Scientist: The target is a UspA domain-containing protein from Gastropoda: MAEQRNVIVAMDGSDHSNYALDWYCNNVHREGDHVVLVYVPELNDLLHSSQMEQLEEQERIKQDLEAFAEILRHHGLGGKVKSIMASKPGEGILKAAEDEHGCMIFVGNRGKGLLRRTFMGSVSDYVVHHSHIPVFVCKHPNKHIPHHD

The starting binder is an antibody Fv: VH: DVQLQESGPSLVKPSQTLSLTCSVTGDTRRVKSVSWIRKFPGNRLEYMGFVTRDGDTYYNPSLKSRISITRDTSKNQYYLDLNSVTTEDTATYYCANENFDYWGQGTLVTVSA VL: DIVLTQSPATLSVTPGNSVSLSCRASQSVRAYLHWYQQKSHESPRLLIKYASILESGIPSRFSGSGSGTDFTLSINSVETEDFGMYFCQQVLRMPWTFGGGTKLEIK

Predicted starting complex, target first:
């Protein structure tokens, strides 16, 4: 008797998050998995300058959710897309994992865009330290300055 | 290892239906969906649509009233039907898997009276 | 539909030199951009997925960069087998669309 696995994949549309989804699909996926793509949109400052800017951001979030849903459909993955509004993306991801009764979490390395941590981005670091279920940190190797071979 | 191969007629008359088959061999369970893409004379590529193993579909709106993509999972075959063709449908037709890492060799279909 | 504009249309290069090919999207596609090589009478070959991820089996002289609207495919030390057509494809917004291509040819 096989129980359905509820798999959590953190998605932000970056190459790092897409690498994590790709890695799950190629190495871990089993037919029948219920995949939840968790999107935690970055909140703008509370002091928006206009209603039009707020509407444009809401439309971008909606479009991203639709695109992520098409990714699931195209890959034949059962599941859904879940957005969570949270001040910290790591907290949103863990909340989604609890809400969806997740059995494992896939996150990418978020070294791009901000000060680089040595091995993990701040989101993946937070998720690893606070998760009660297995976390797979999928690290894309192609960024930094050359090191020793 | 996965292979995809297109087959079907190379010549179709205007107003008829163009029907192509994509046959998948090798590790067929690794193919979750099949897309159809065509390349017009002049190197313009157009994404036409996909069908999943479960039969779920997407069709490019530019083709929606004319296109049907279906499959037979027991044969590992995926089908493209394009109705009411014109000479503007002359192109090389490709099938590809969901990751676009496996493509068929392509088949040239000419629409001519 | 999202329009992808590739430039230059043709790029002539002496083997051993490095080149960069440009793809610009009419609106943000985030990192949802793939690069393909297509030689005469062959099907497209996936080189780079999601802007920067090198596909298995592709030589490391190929690399991709960019996000949003501006993307670059780089080939370090071009080899004779690299000549042919190069296409970008966005896979964020349906319908997925392709660029018009860049022809890489020997100088």
């Amino acid at each position: 008797m096989a129980e359905q696995r509820n798999v959590i994949v953190a998605m932000d549309g970056s190459d790092h998050s897409n690498y994590a989804l790709d890695w799950y699909c190629n190495n871990v996926h089993r037919e029948g998995d219920h995949v939840v793509l968790v999107y935690v949109p970055e909140l703008n400052d509370l002091l928006h300058s206009s209603q039009m800017e707020q509407l444009e951001e809401q439309e971008r979030i909606k479009q991203d959710l639709e695109a992520f849903a098409e990714i699931l459909r195209h890959h034949g993955l059962g599941g859904k897309v879940k957005s969570i509004m949270a001040s910290k993306p790591g907290e949103g991801i863990l909340k989604a994992a609890e809400d969806e009764h997740g059995c494992m979490i896939f996150v990418g390395n978020r070294g791009k865009g901000l000060l680089r941590r040595t091995f993990m981005g701040s989101v993946s670091d937070y998720v690893v330290h606070h998760s009660h279920i297995p976390v797979f940190v999928c690290k894309h190797p192609n960024k930094h300055i050359p090191h020793h071979d | 290892d996965v292979q995809l191969q297109e087959s079907g007629p190379s010549l179709v008359k205007p107003s008829q239906t163009l029907s192509l088959t994509c046959s998948v061999t090798g590790d067929t369970r690794r193919v979750k969906s099949v897309s159809w893409i065509r390349k017009f004379p002049g190197n313009r590529l157009e994404y036409m649509g996909f069908v999943t193993r479960d039969g779920d579909t997407y069709y490019n709106p530019s083709l929606k009233s004319r296109i049907s993509i279906t499959r037979d999972t027991s044969k590992n075959q995926y089908y493209l039907d394009l109705n009411s063709v014109t000479t503007e449908d002359t192109a090389t037709y490709y099938c590809a898997n969901e990751n676009f890492d496996y493509w068929g060799q392509g088949t040239l279909v000419t629409v001519s009276a | 539909d999202i329009v992808l504009t590739q430039s230059p249309a043709t790029l002539s290069v002496t083997p051993g030199n490095s080149v960069s090919l440009s793809c610009r999207a009419s609106q943000s596609v985030r990192a949802y951009l793939h690069w393909y090589q297509q030689k005469s009478h062959e099907s497209p070959r996936l080189l780079i997925k999601y802007a920067s991820i090198l596909e298995s089996g592709i030589p490391s002289r190929f690399s991709g960069s960019g996000s949003g609207t501006d993307f670059t495919l780089s080939i370090n030390s071009v080899e004779t087998e690299d000549f042919g057509m190069y296409f970008c494809q966005q896979v964020l917004r349906m319908p997925w669309t392709f660029g018009g291509g860049t022809k890489l040819e020997i100088k």

Where do they meet?

Colleague: Mainly along the target helices carrying D15 to N26 and R60 to H75, and the loop around G13. Target residues have no prefix, while H: and L: mark the antibody's heavy and light chains, each numbered sequentially. Every structure and outcome here is a computed prediction, with no binding measurements behind it.

Scientist: Take the starting design as the parent. Is the mutant with K to S at position H:32 a poorer binder?

Colleague: Yes, it is predicted to be far poorer. H:K32 lies against H75, which serine may be too short to reach. The mutant has no reliable placement on the target, so that is only an inference.

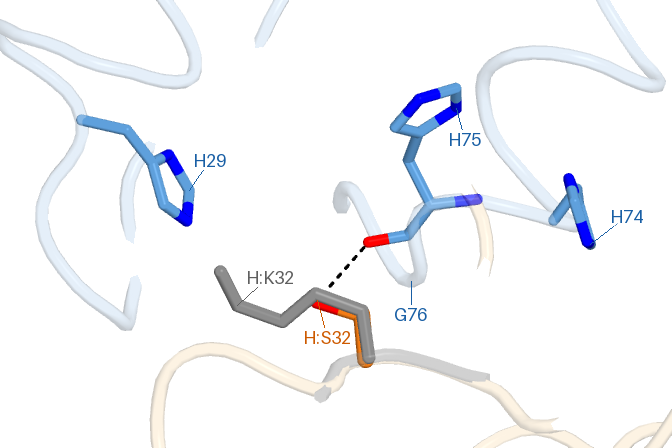
K to S at H:32 near H29, H74, H75 and G76, with the old side chain gray, the new one orange and target residues blue. Each close-up shows one of several predicted models, with close polar atoms joined by dashes; some don't hold up in repeat predictions, and the text doesn't count them.

Scientist: Where does R to T at position L:93 land relative to the parent?

Colleague: Far below it in predicted binding. L:R93 rests on Q63, hydrogen-bonds to its backbone and forms a salt bridge with D64. Threonine lacks that reach and charge, a plausible cause, though the mutant's docking is too uncertain to read.

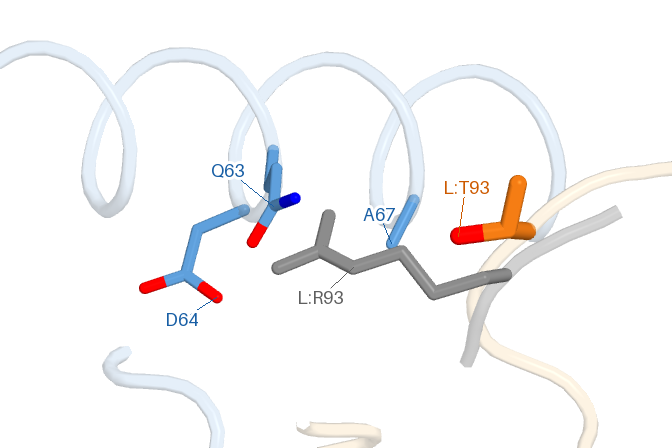
R to T at L:93, beside Q63, D64 and A67.

Scientist: What do Y to F at position L:32 and L to F at position L:92 together do to binding?

Colleague: Predicted binding strengthens, and this becomes the parent. Without the hydroxyl, L:F32 loses a hydrogen bond to N18 but still nestles against G13, N18, F68 and I71. L:F92 keeps leucine's contact with A67 and also reaches D64. Broader coverage of the helix may help, but neither edit can be credited separately.

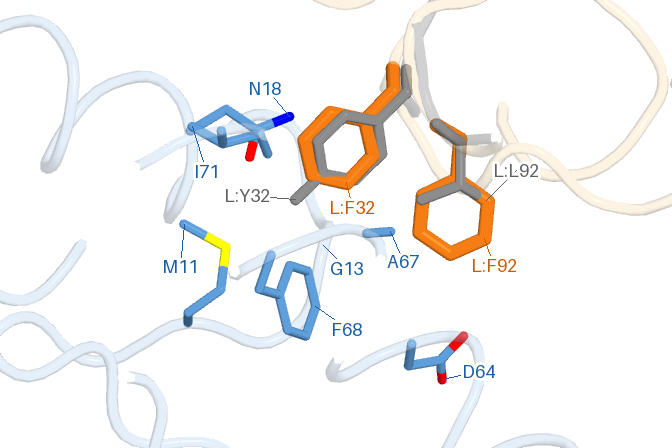
Y to F at L:32 and L to F at L:92, among G13, N18, D64, A67, F68 and I71.

Scientist: How does R to E at position L:93 alter recognition of the target?

Colleague: Modelled recognition worsens sharply. Glutamate holds neither Q63 nor D64, finds no lasting partner, and the antibody docks differently. Repulsion from D64 could contribute, although neutral threonine also fares badly, suggesting that losing arginine is itself costly.

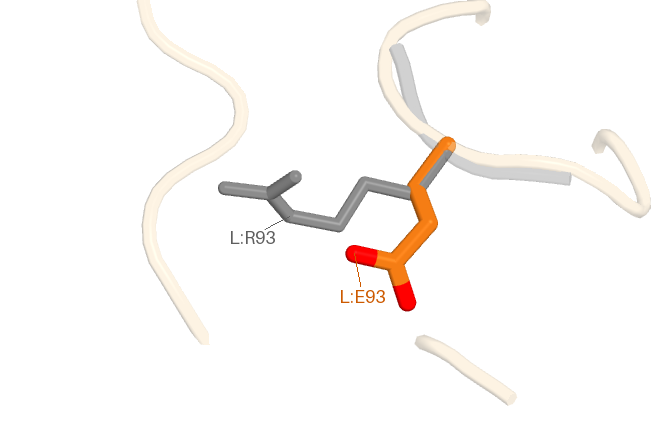
R to E at L:93, with the parent overlaid on the new pose and no target residue close enough to draw.

Scientist: Does R to T at position L:30 make a poorer binder?

Colleague: Yes, a much poorer one in the prediction. L:R30 hydrogen-bonds to Y39 and the D12 backbone and pairs with D64, although it sits near the positive K112. Threonine retains only the contact with G13. Nearby, L:F32 leaves G13, while L:Y50 gains D22 and L:F92 gains F68, apparently too little to replace the polar links.

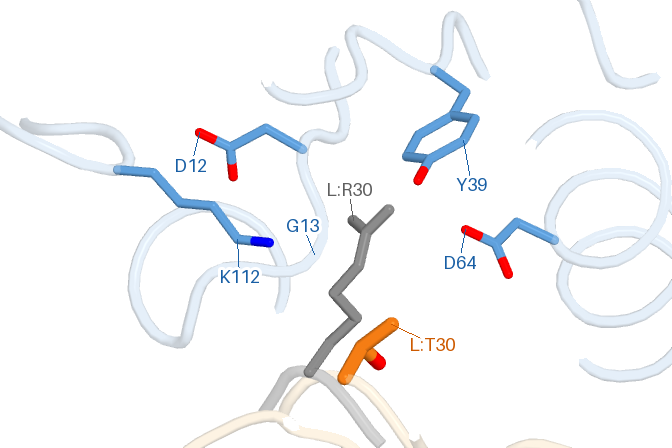
R to T at L:30, with D12, G13, Y39, D64 and K112.

Scientist: Where does F to T at position H:100 stand against the parent?

Colleague: About level in predicted binding, so the parent stays. The ring touches H74, whereas threonine makes no consistent contact, and L:R30 loses its bond to the D12 backbone. Both interactions seem dispensable here.

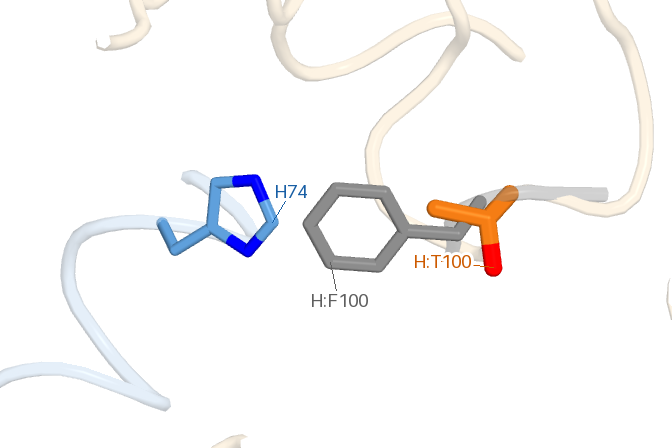
F to T at H:100, beside H74.

Scientist: What consequence does F to L at position H:50 have?

Colleague: Computed binding becomes far weaker. H:F50 lies against R73 and H74, but leucine only grazes H74, and the hydrogen bond from the H:T57 backbone to R73 disappears. Hydrophobicity alone seems insufficient, perhaps because the broad, flat ring also positions R73.

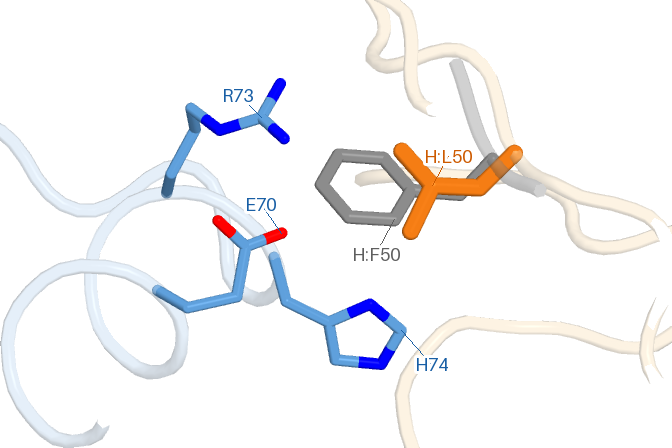
F to L at H:50, with E70, R73 and H74.

Scientist: How does recognition change when F to L at position H:50 comes with S to L at position L:52?

Colleague: It is predicted to worsen greatly, and no dependable arrangement emerges. Besides removing the ring from R73 and H74, this replaces a serine that hydrogen-bonds to D15 and H140. The heavy-chain edit is damaging alone, so the share due to L:52 is unclear.

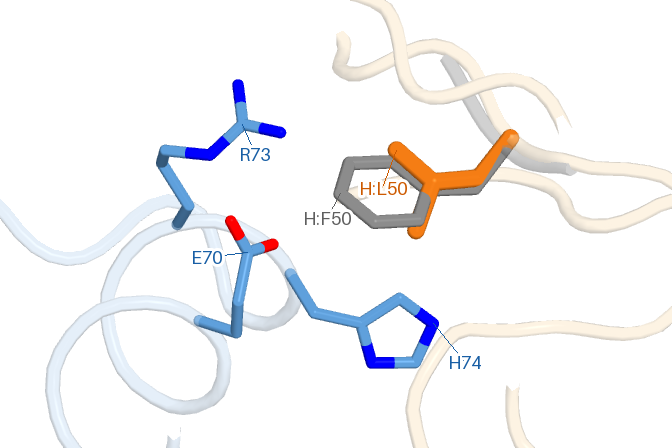
F to L at H:50 near E70, R73 and H74, with the mutant overlaid on the parent's pose.

Scientist: Is the mutant with K to R at position H:32 a poorer binder?

Colleague: No, it is predicted to bind better, and it becomes the parent. Arginine still leans on H75 and adds hydrogen bonds to the backbones of C25 and H75. Its branched guanidinium group can bridge separate carbonyls, which plausibly outweighs L:R30 losing its bond to Y39.

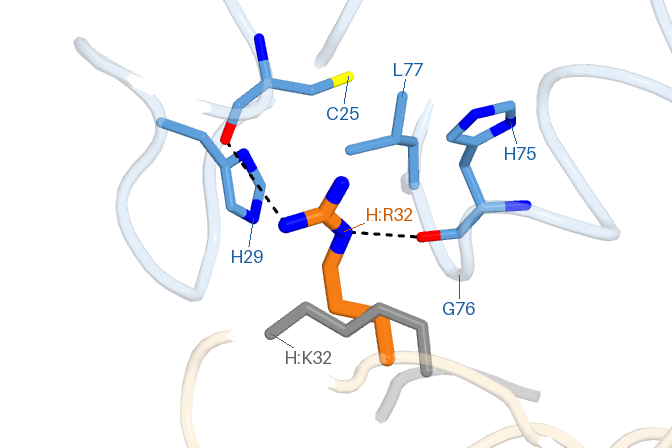
K to R at H:32, among C25, H29, H75, G76 and L77.

Scientist: Where does R to Y at position L:30 land?

Colleague: Above the parent in predicted binding, so it is carried forward. Tyrosine gives up the D64 salt bridge but lies against G13 and D64 and hydrogen-bonds to Y39, R60 and D64. It probably suits this mixed-charge patch by offering reach and a polar tip without a positive charge near K112. Elsewhere, L:Y50 gains D22 and L:F92 gains F68, while H:N99 loses its bond to H75.

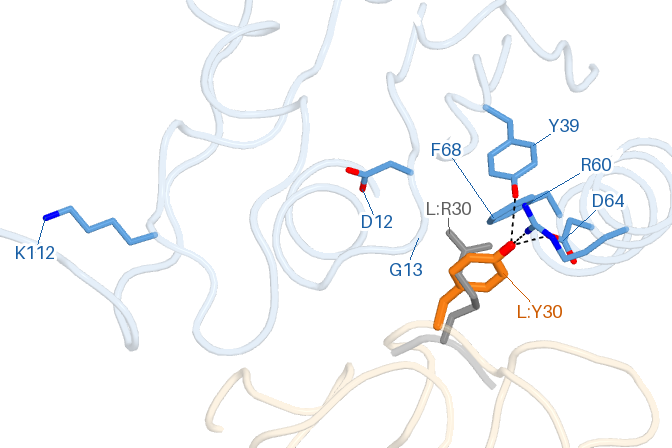
R to Y at L:30, with G13, Y39, R60, D64 and K112.

Scientist: What happens to binding with S to H at position H:35 plus Y to I at position L:30?

Colleague: It is expected to weaken. Histidine settles against H74, which serine only brushes, but isoleucine keeps just G13 and loses tyrosine's hydrogen bonds. The backbone bond between L:A31 and G13 and the L:R93 salt bridge also go, despite new light-chain contacts with D15 and Q63. The polar losses may dominate, though this pair cannot separate the edits.

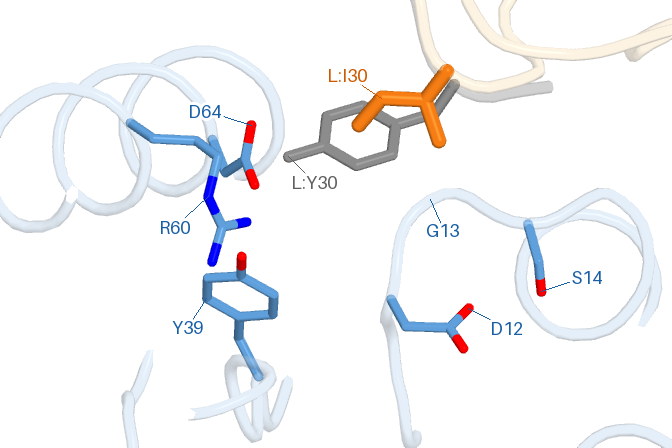
Y to I at L:30, near G13, S14, Y39, R60 and D64.

Scientist: How does T to S at position H:52 affect recognition?

Colleague: Predicted recognition is essentially unchanged, and the parent keeps threonine. It only skims R73, H74 and G76, and serine likewise skims R73 and G76, so the methyl group probably contributes little.

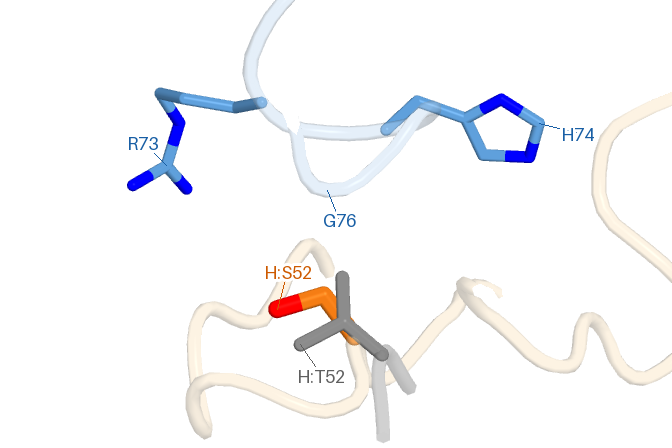
T to S at H:52, beside R73, H74 and G76.

Scientist: Does S to G at position H:33 give a poorer binder?

Colleague: Yes, poorer as modelled. H:S33 hydrogen-bonds to the H74 backbone. With glycine the antibody sits differently, and this position merely brushes Q51. Losing the hydroxyl and loosening the loop could both contribute.

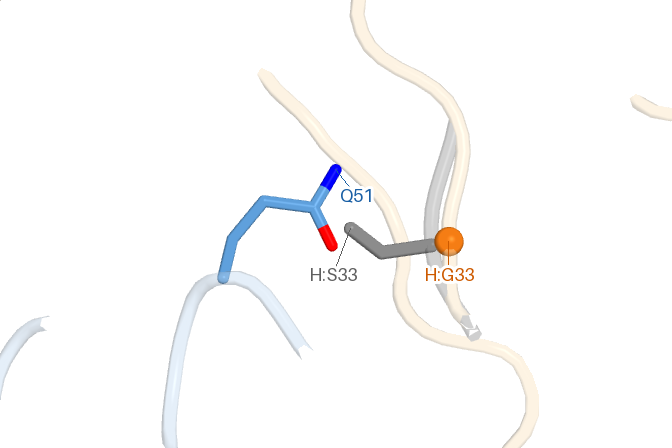
S to G at H:33 near Q51, with the parent overlaid on the new pose.

Scientist: Where does R to K at position H:32 leave the design?

Colleague: Far below the parent in predicted binding. The bonds to the C25 and H75 backbones vanish, and lysine meets S49 and S50 in a different docking. Positive charge alone seems insufficient. Earlier parents sit at the original site with lysine, however, so these contacts don't fully explain so large a drop.

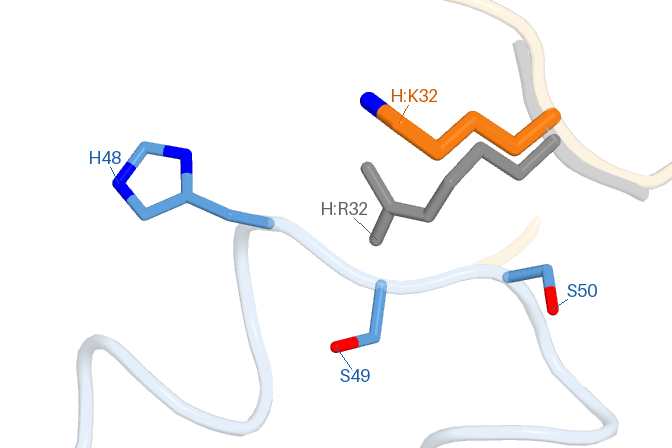
R to K at H:32 near H48, S49 and S50, with the parent overlaid on the new pose.

Scientist: What follows from Y to T at position L:50 together with S to I at position L:52?

Colleague: Modelled binding becomes much weaker. L:Y50 spans N18 and D22, while threonine reaches only N18. Isoleucine touches D15 but loses serine's hydrogen bond to it and the contact with K143. A nonpolar group against a carboxylate is probably unfavorable, though either edit could drive the loss.

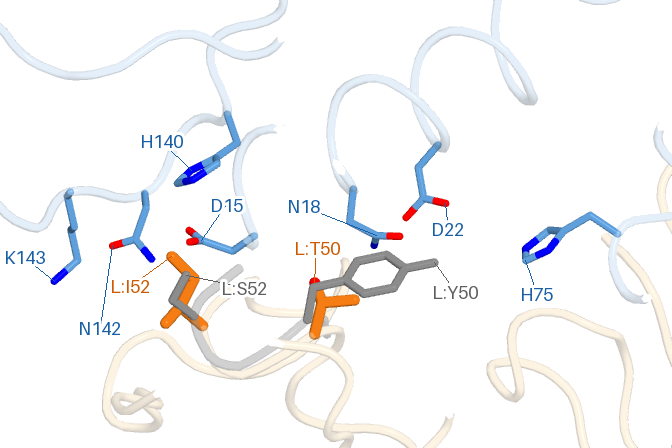
Y to T at L:50 and S to I at L:52, with D15, N18, D22 and K143.

Scientist: How does E to H at position H:98 alter recognition?

Colleague: It stays about the same in the prediction, so the edit is not kept. Glutamate hardly reaches H74 and H75, whereas histidine rests on both and bonds to H74 through its own backbone. H:R32 also gains H29, but L:K49 loses a salt bridge with D22, which may offset the gains.

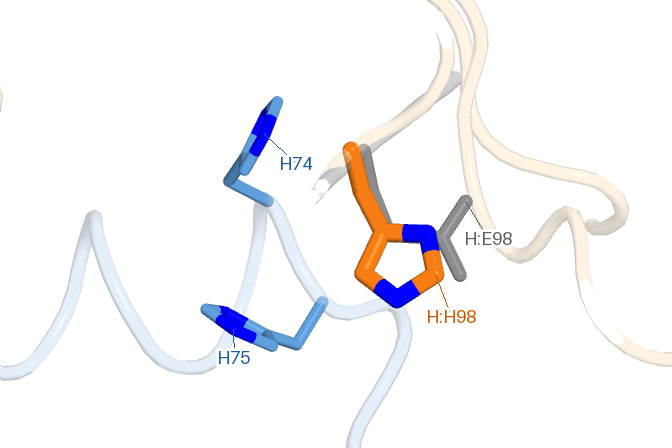
E to H at H:98, beside H74 and H75.

Scientist: Is the mutant with only Y to I at position L:30 a poorer binder?

Colleague: Yes, it is predicted to be poorer. Isoleucine again touches only G13, with no hydroxyl for Y39, R60 or D64. Elsewhere, H:R32 gains H29 and L:Y50 bonds to D22, while L:A31 leaves D15 and the L:K49 salt bridge breaks. So this edit costs something even without the H:35 change and, like threonine, suggests that short side chains cannot serve this patch.

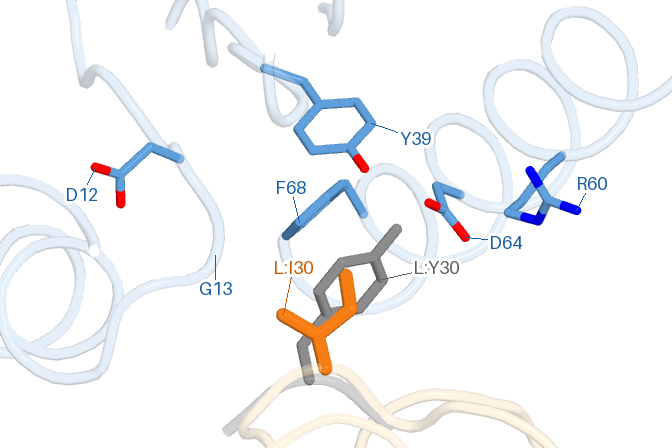
Y to I at L:30, among G13, Y39, R60, D64 and F68.

Scientist: Which design comes out best overall?

Colleague: The one carrying H:R32, L:Y30, L:F32 and L:F92. It is predicted to bind far better than the start, with a confidently modelled interface: VH: DVQLQESGPSLVKPSQTLSLTCSVTGDTRRVRSVSWIRKFPGNRLEYMGFVTRDGDTYYNPSLKSRISITRDTSKNQYYLDLNSVTTEDTATYYCANENFDYWGQGTLVTVSA VL: DIVLTQSPATLSVTPGNSVSLSCRASQSVYAFLHWYQQKSHESPRLLIKYASILESGIPSRFSGSGSGTDFTLSINSVETEDFGMYFCQQVFRMPWTFGGGTKLEIK

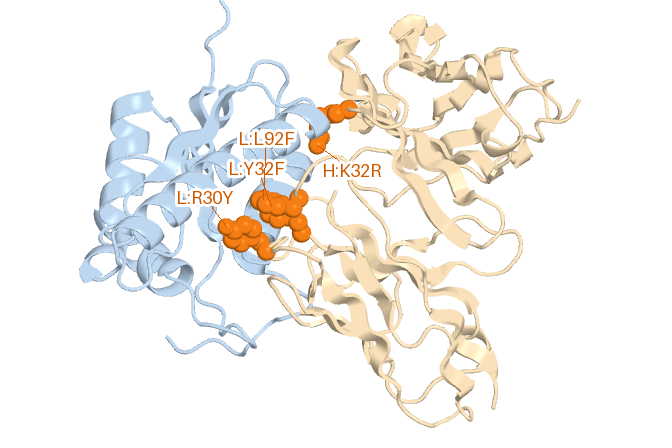
The whole final complex, with the target pale blue, the binder pale orange and side chains that differ from the start as orange spheres.

Scientist: So what does this target want from a binder?

Colleague: Around R73 to H75, the predictions favor arginine at H:32 and serine at H:33 to bond with the target's backbone, and an aromatic ring at H:50. Around D64, they favor arginine at L:93 and a long side chain with a polar tip at L:30, where tyrosine is the best tried. Phenylalanines at L:32 and L:92 are favored as a pair over A67, F68 and I71, as is keeping L:Y50 and L:S52 together beside D15, N18 and D22.

H:52, H:98 and H:100 tolerate the edits tried without a clear gain. The predictions argue against shortening the anchoring side chains, placing an acid at L:93, or trading the hydrogen bonds at L:30 for a purely aliphatic contact.